# Substitutions in a helical minibinder against a Bacillota DUF3168 protein

The binder covers a sheet of β-strands and the adjoining loops on its target, a DUF3168 domain-containing protein from Bacillota. This surface is largely polar and acidic, with some exposed hydrophobic side chains. Nothing here is measured: all structures and outcomes are computed predictions.

Target sequence: MLDVKTWLETTGLDVGYVSFESPPPLPYIVYMEDVDCFGSDFSNDLVDRSFSVELYSRKPGSNAENLIEALLDEKAFNYTKNTMWLSSERCHMTVYNFTFTERK

Starting binder, 77 residues: MEELERIKERARRIVARVRRRYRRSGSMEVRFILRQVKNDYRFIAKLYAFAAAGEVPLDDAIREAREYLDRIERLAR

Predicted complex (target, then binder):
Amino acid sequence: MLDVKTWLETTGLDVGYVSFESPPPLPYIVYMEDVDCFGSDFSNDLVDRSFSVELYSRKPGSNAENLIEALLDEKAFNYTKNTMWLSSERCHMTVYNFTFTERK
Amino acid sequence: MEELERIKERARRIVARVRRRYRRSGSMEVRFILRQVKNDYRFIAKLYAFAAAGEVPLDDAIREAREYLDRIERLAR
Repeated sequence: MLDVKTWLETTGLDVGYVSFESPPPLPYIVYMEDVDCFGSDFSNDLVDRSFSVELYSRKPGSNAENLIEALLDEKAFNYTKNTMWLSSERCHMTVYNFTFTERK
Repeated sequence: MEELERIKERARRIVARVRRRYRRSGSMEVRFILRQVKNDYRFIAKLYAFAAAGEVPLDDAIREAREYLDRIERLAR
């Protein structure tokens, strides 16, 4: 199964699962995973691994976005991309949502 | 915040319904729908969390969450 944390860390950015207790300097990544396990016609277990990858950055359209998108594009993952401005944090949060299937 | 919570909860219930539909059928079409509604729900949940924290304006969060819920409802029929 793909080690998503290590895969995201190849961007060179700090990566935290769900949260950081103390956020590192911008930019950084926080991600979350949701899994659905399903039986197949052959009794082999398949999993759909769904991710939200959150990039926190000072500026939108950053090099960090290009790095994450290159990883997603190399895997040919279909993803959605949305950006929010976080007023008290004074930063942008860009969320990539995608799902892929793996065999357990 | 009550409006946004209702939107999030409705989206969650639709995802649960589509998940049950997939488990019964094994349909590739339903599997694709499940992926899409899960992604949209996760964004609604994030809008709720950030609005509750005062990071995004509540009215903006409600407007966007309604758009995503509308899409979820169309996908889920």

Helix 2 of the binder runs across the sheet. At one end, its R31 and R35 form salt bridges with target D48; at the other, its F43 and F50 rest on a patch around target M84. Helix 1 lies near target D36 and F38, and the loop after helix 2 meets target residues 86 to 89. Each trial modifies the template, meaning the best design so far, and is compared with it.

## Helix 2 and its flanks

Trial 1. With R23M, R31Y and G54L, affinity for the target will probably fall sharply. In the template, binder R23 grazes target D36 and F38, R31 pairs with target D48 and hydrogen bonds to T101, and the backbone of binder G54 bonds to target S87. The variant has no reliable pose, so there are no new contacts to read, and the three effects cannot be separated.

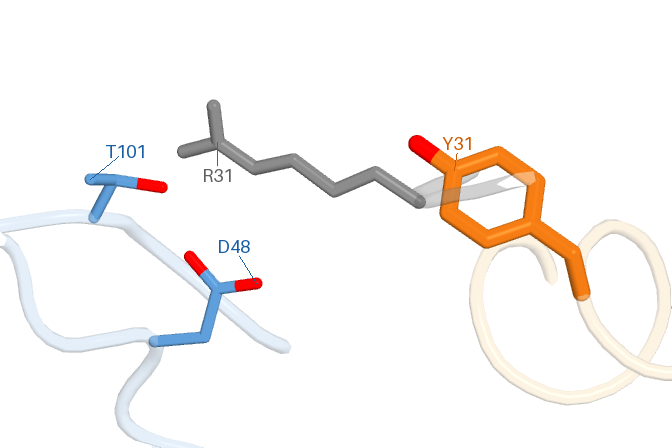
R31Y near target D48 and T101, with the variant laid onto the earlier pose; in close-ups the old side chain is gray, the new one orange and target residues blue. Only one of the repeated predictions is pictured each time, with dashes for its possible hydrogen bonds; the discussion ignores those that don't recur across predictions.

Trial 2. Predicted affinity after N39L, F43N and E55L stands far below that of the template. Binder N39 normally lies against target N97, F43 covers target N82 and M84, and E55 hydrogen bonds along target S87 to E89. Two polar side chains become hydrophobic and an aromatic one becomes polar. Any of these could be a mismatch, but the complex is too uncertain to tell.

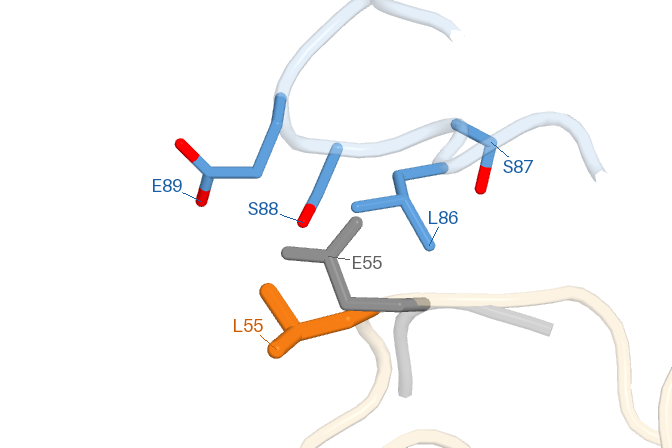
E55L beside target L86, S87, S88 and E89.

Trial 3. Carrying R31L, R35H and E55R, the binder is expected to attach more firmly. Binder position 31 gives up its salt bridge and now only brushes target T101. H35 replaces the other arginine's salt bridge to target D48 with a hydrogen bond, still bonds to T101, and packs against T99 and F100. In the loop, R55 forms a salt bridge with target E89, where the glutamate had faced a like charge.

Elsewhere, binder K38 trades target D34 for D48, R19 also lets go of D34, and N39 gains a hydrogen bond to target T99. The gain belongs to the three substitutions as a set, and all enter the template.

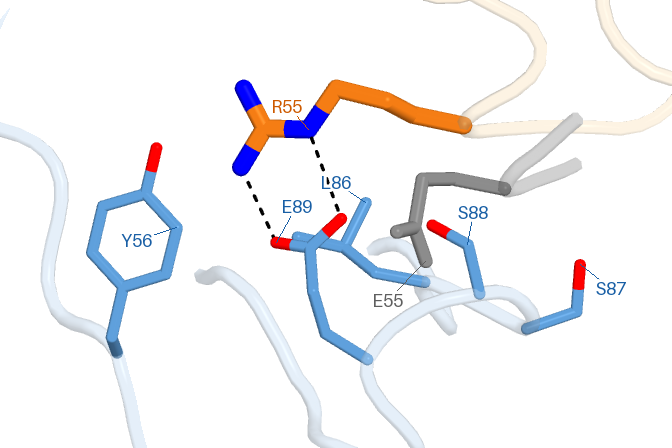
E55R with target Y56, L86, S87, S88 and E89.

## The loop after helix 2

Trial 4. Entry for R55K: relative to the template, predicted binding is essentially unchanged. The binder's lysine keeps the backbone hydrogen bond with target S87 but loses the packing on L86 and the salt bridge to E89. Those side-chain contacts seem to add little, and R55 stays.

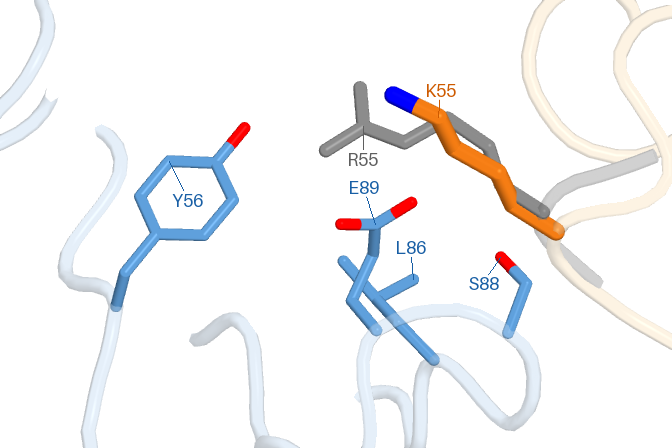
R55K with target Y56, L86, S88 and E89.

Trial 5. In the event of R55H, affinity will probably stay put. The binder's histidine also holds the backbone link to target S87, and it replaces the salt bridge with a hydrogen bond to S88 and packing on E89. Three different side chains fare alike, suggesting that the shared backbone contact matters more than a charge pair. The template keeps R55.

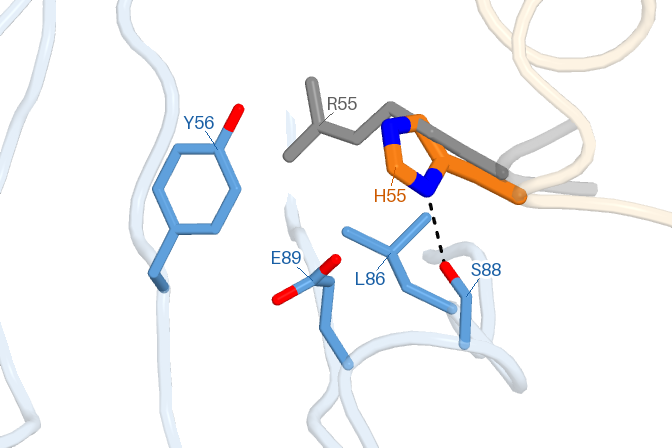
R55H with target Y56, L86, S88 and E89.

## The middle of the sheet

Trial 6. Computed affinity after N39S stands below that of the template. Binder N39, midway along helix 2, packs against target N97 and F98 and hydrogen bonds to T99. Serine retains only the N97 contact, probably because it is too short to reach along the strand.

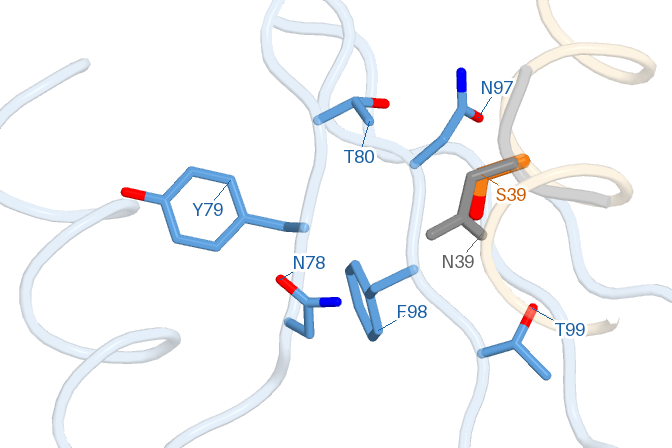
N39S among target N78, T80, N97, F98 and T99.

Trial 7. Carrying N39T, the binder is predicted to attach much less firmly. Threonine touches target T80 and N97 but, like serine, misses F98 and T99. Binder F43 also loses contact with target V95. A hydroxyl appears to be a poor stand-in for the amide, and the branched side chain may disturb how the helix sits. N39 remains.

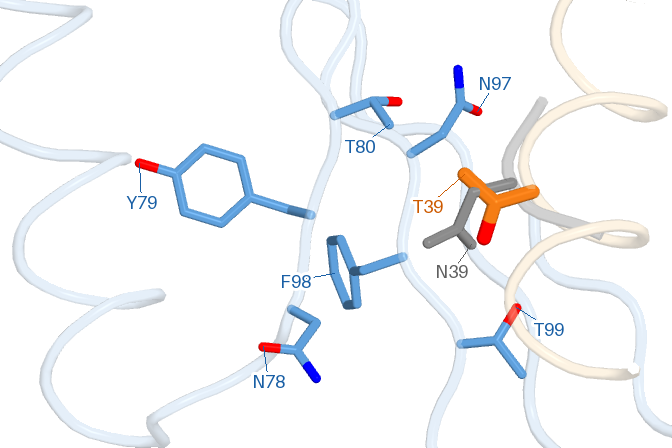
N39T among target N78, T80, N97, F98 and T99.

Trial 8. Entry for Y68F: modelled binding holds at about the template's level. Binder Y68, on helix 3, hydrogen bonds to target N82, whereas phenylalanine simply packs against it. Binder K46 meanwhile picks up target M84 and V95. The hydroxyl looks dispensable, but removing it brings no clear benefit, so Y68 is retained.

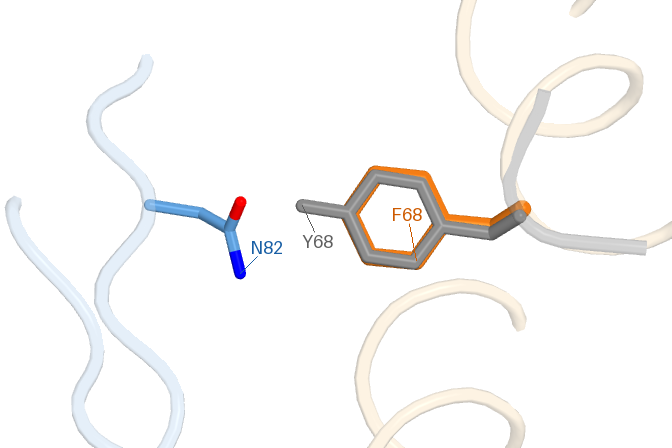
Y68F next to target N82.

## Helix 1 and the first half of helix 2

Trial 9. With R23L, affinity will probably rise substantially. Binder R23, on helix 1, makes only a glancing contact with target G39, while leucine packs against target F38. A compact hydrophobic side chain plausibly covers this exposed ring better than a flexible charged one. Helix 2 adjusts too: binder F32 reaches target N78 and H35 bonds to the T99 backbone, although binder K46 leaves target M93. L23 joins the template.

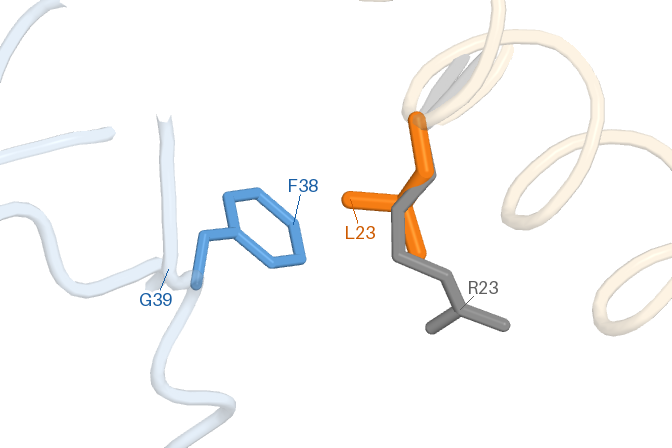
R23L beside target F38 and G39.

Trial 10. Predicted affinity after L31A stands far below that of the template. Binder L31 only skims target F38, D48 and T101, and alanine makes no lasting contact. The cost seems large for so light a touch, but binder H35 and N39 both lose their hydrogen bonds to the target's T99 backbone. Leucine may help seat this end of helix 2.

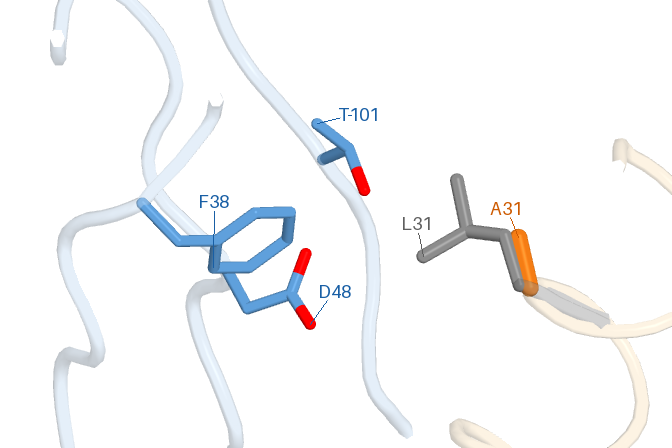
L31A with target F38, D48 and T101.

Trial 11. Carrying N39D, F50Y and R55K, the binder is expected to attach far less firmly. No dependable pose emerges. Binder N39, which bonds to target T99, becomes charged, and F50 gains a hydroxyl where it lies on target M84, L86 and M93. R55K was harmless alone in an earlier template, so suspicion falls on the other two without distinguishing between them.

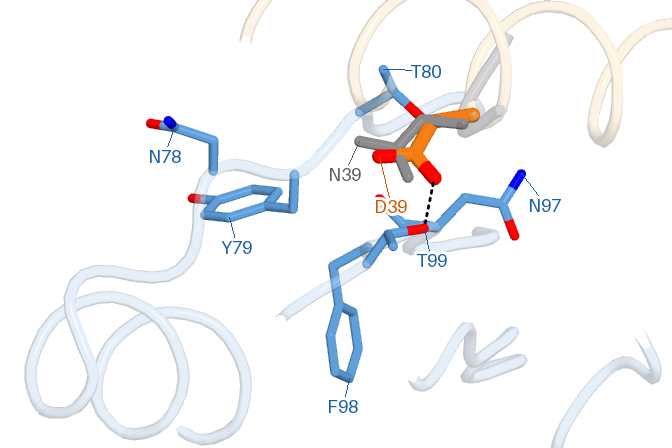
N39D among target N78, T80, N97, F98 and T99.

Trial 12. Entry for L31Y: relative to the template, predicted binding deteriorates severely. Despite its size, the binder's tyrosine only grazes target D48 and T101. Helix 1 rearranges its contacts, with binder R12 and V15 meeting target F38, Y22 leaving it, and R19 losing its salt bridge to target D36. Binder F32 also parts from target N78. Taken with alanine, this suggests that position 31 needs a side chain of intermediate size, and L31 stays.

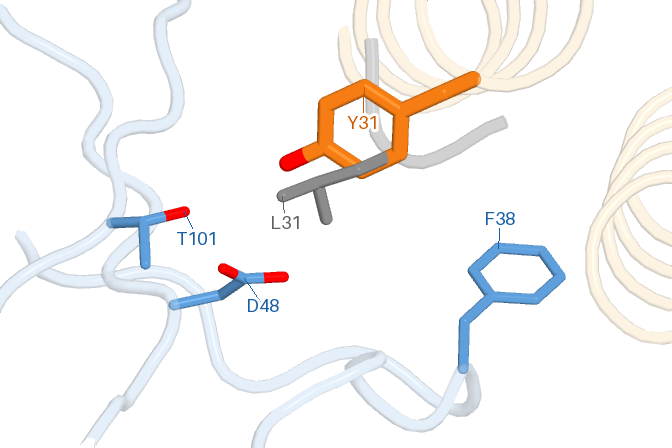
L31Y with target F38, D48 and T101.

## Helix 2 along the strands

Trial 13. In the event of H35R, N39T and F50R, affinity will probably drop steeply. The variant cannot be placed on the target with confidence. It removes binder H35 and N39 from their hydrogen bonds around target T99 and puts a charge where F50 covers target M84, L86 and M93. N39T was already very costly alone, so the result says little about either arginine.

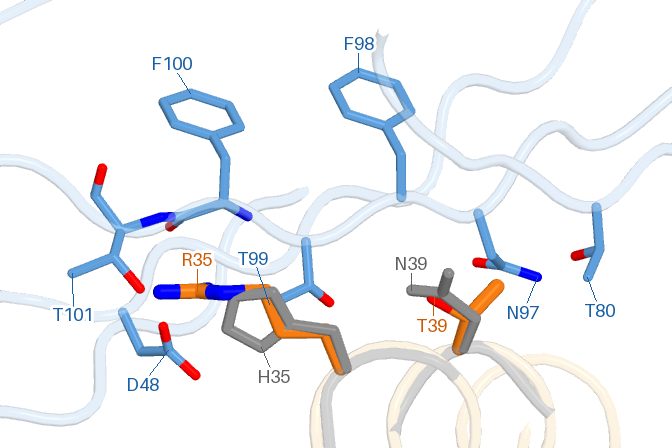
H35R and N39T, laid onto the earlier pose, near target D48, N97, F98, T99 and T101.

Trial 14. Computed affinity after R42N stands above that of the template. Binder R42 forms a salt bridge with target D34, hydrogen bonds to S52 and packs on S50 and F51. Asparagine abandons all of these and rests against target N97. Binder R55 gains a hydrogen bond to target Y56, while H35 loses its bond to the T99 backbone.

The contacts alone do not explain the gain. Perhaps a shorter, neutral side chain lets the helix settle onto the sheet more easily. N42 is carried forward.

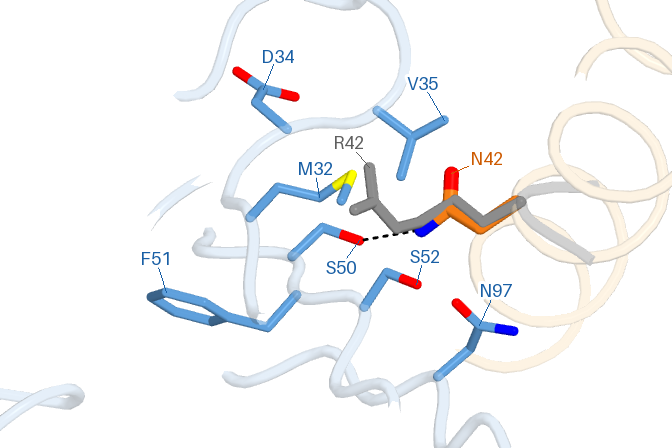
R42N with target M32, D34, S50, F51, S52 and N97.

Trial 15. Carrying H35G, the binder is predicted to attach less firmly. Binder H35 hydrogen bonds to target D48 and packs against D48, T99 and F100, whereas glycine keeps only a faint contact with T99. New contacts from binder A16 to target F38 and from binder K46 to target V95 do not compensate. The lost ring is the likely cause, and glycine also tends to destabilize helices.

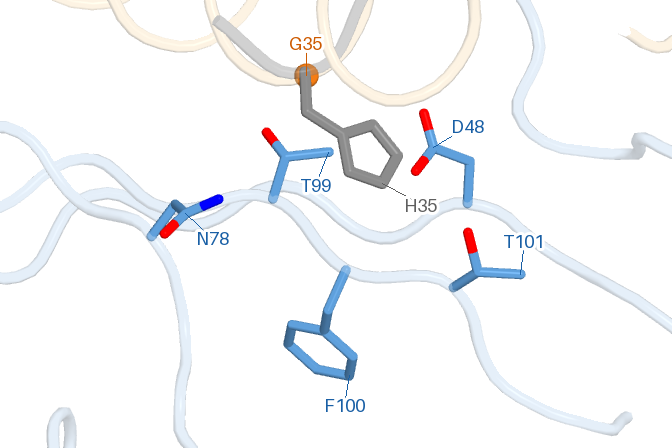
H35G with target D48, T99, F100 and T101.

## The edges of the interface

Trial 16. Entry for P57D: relative to the template, modelled binding weakens. Neither residue makes a stable target contact from this binder loop. The changes lie elsewhere: binder H35 loses its hydrogen bond to target D48 and N39 loses one to the target's N78 backbone, while binder L23, K46 and R55 gain contacts. The effect is presumably indirect, perhaps through a looser loop or added negative charge. P57 stays.

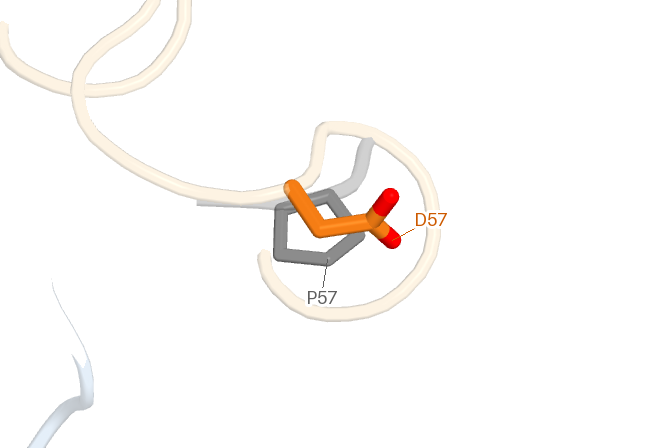
P57D, with no target residue close enough to be drawn.

Trial 17. With Y22H, affinity will probably remain about the same. Binder Y22, on helix 1, now packs against target F42, and histidine does likewise. Either ring seems adequate for this contact, and the template keeps Y22.

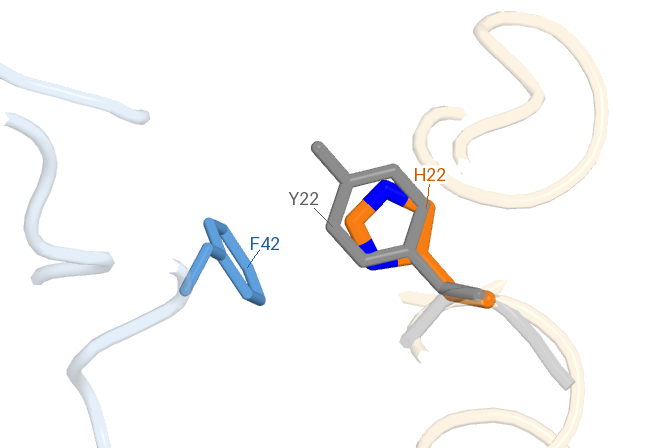
Y22H against target F42.

## The site between target N78 and T99

Trial 18. Predicted affinity after N39D stands far below that of the template. Binder N39 now hydrogen bonds to the backbones of target N78 and T99 and to the T99 side chain. Aspartate preserves the T99 bonds and the packing on N97 and F98, but loses the N78 bond. With the shape nearly unchanged, the likely causes are the missing amide hydrogen-bond donor and the cost of burying a charge.

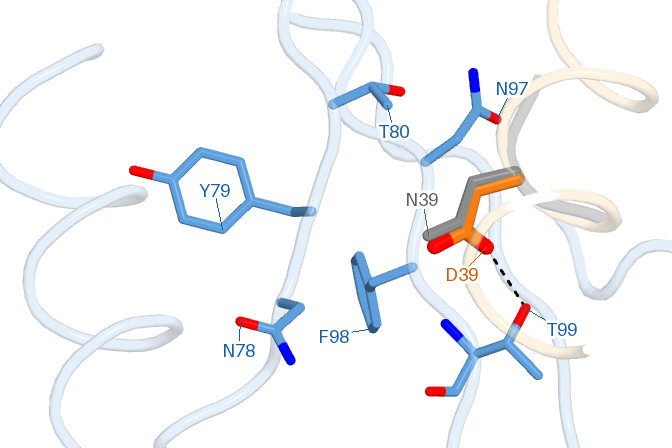
N39D among target N78, N97, F98 and T99.

Trial 19. Carrying N39K, the binder is expected to attach much less firmly. No credible pose is obtained, so the lysine's contacts are unknown. A long, charged side chain probably cannot fit where the binder's asparagine links target N78 and T99. N39 is retained.

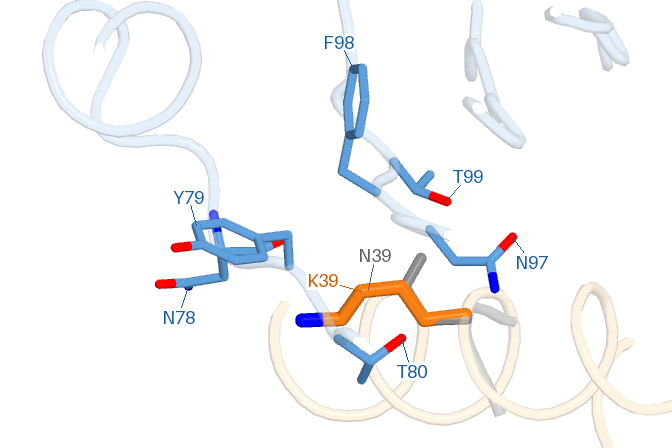
N39K among target N78, N97, F98 and T99.

## What the target wants from a binder

The best design is the one from trial 14, carrying R23L, R31L, R35H, R42N and E55R. Its modelled interface is confident, and it is predicted to bind far better than the starting design.

Final binder: MEELERIKERARRIVARVRRRYLRSGSMEVLFILHQVKNDYNFIAKLYAFAAAGRVPLDDAIREAREYLDRIERLAR

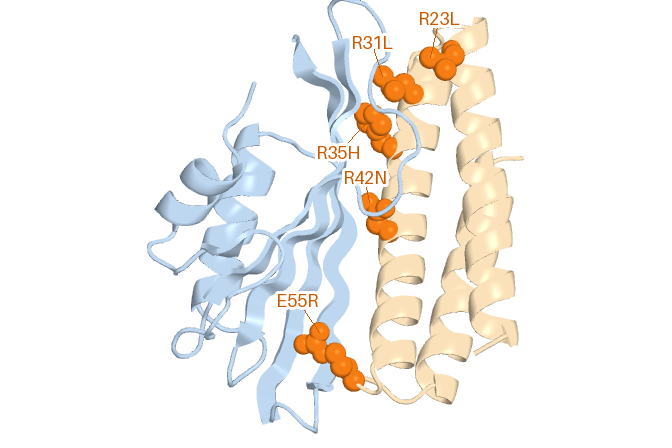
The final complex, with the target pale blue, the binder pale orange and the side chains that differ from the start as orange spheres.

The predictions favor a helix laid along the sheet with compact, neutral polar side chains at its center. Binder position 39 is the most exacting of those explored: asparagine bonds to target N78 and T99, and serine, threonine, aspartate and lysine all fare worse. Histidine at binder 35 suits target D48, T99 and F100 better than glycine does. At binder 42, asparagine beats arginine even at the price of a salt bridge.

Hydrophobic contacts flank this center. Leucine is favored over arginine at binder 23, near the target loop bearing F38 and F42, and over both alanine and tyrosine at binder 31. At the other end, binder F43 and F50 cover target M84, L86, M93 and V95, though neither is tested alone. Binder K38 and K46 supply salt bridges to target D48 and E54, also without a direct test.

Binder positions 22, 55 and 68 tolerate the similar or polar side chains tried singly there. The predictions argue against charge or shortening at binder 39, a much smaller or bulkier residue at 31, glycine at 35, and aspartate in place of the loop proline at 57.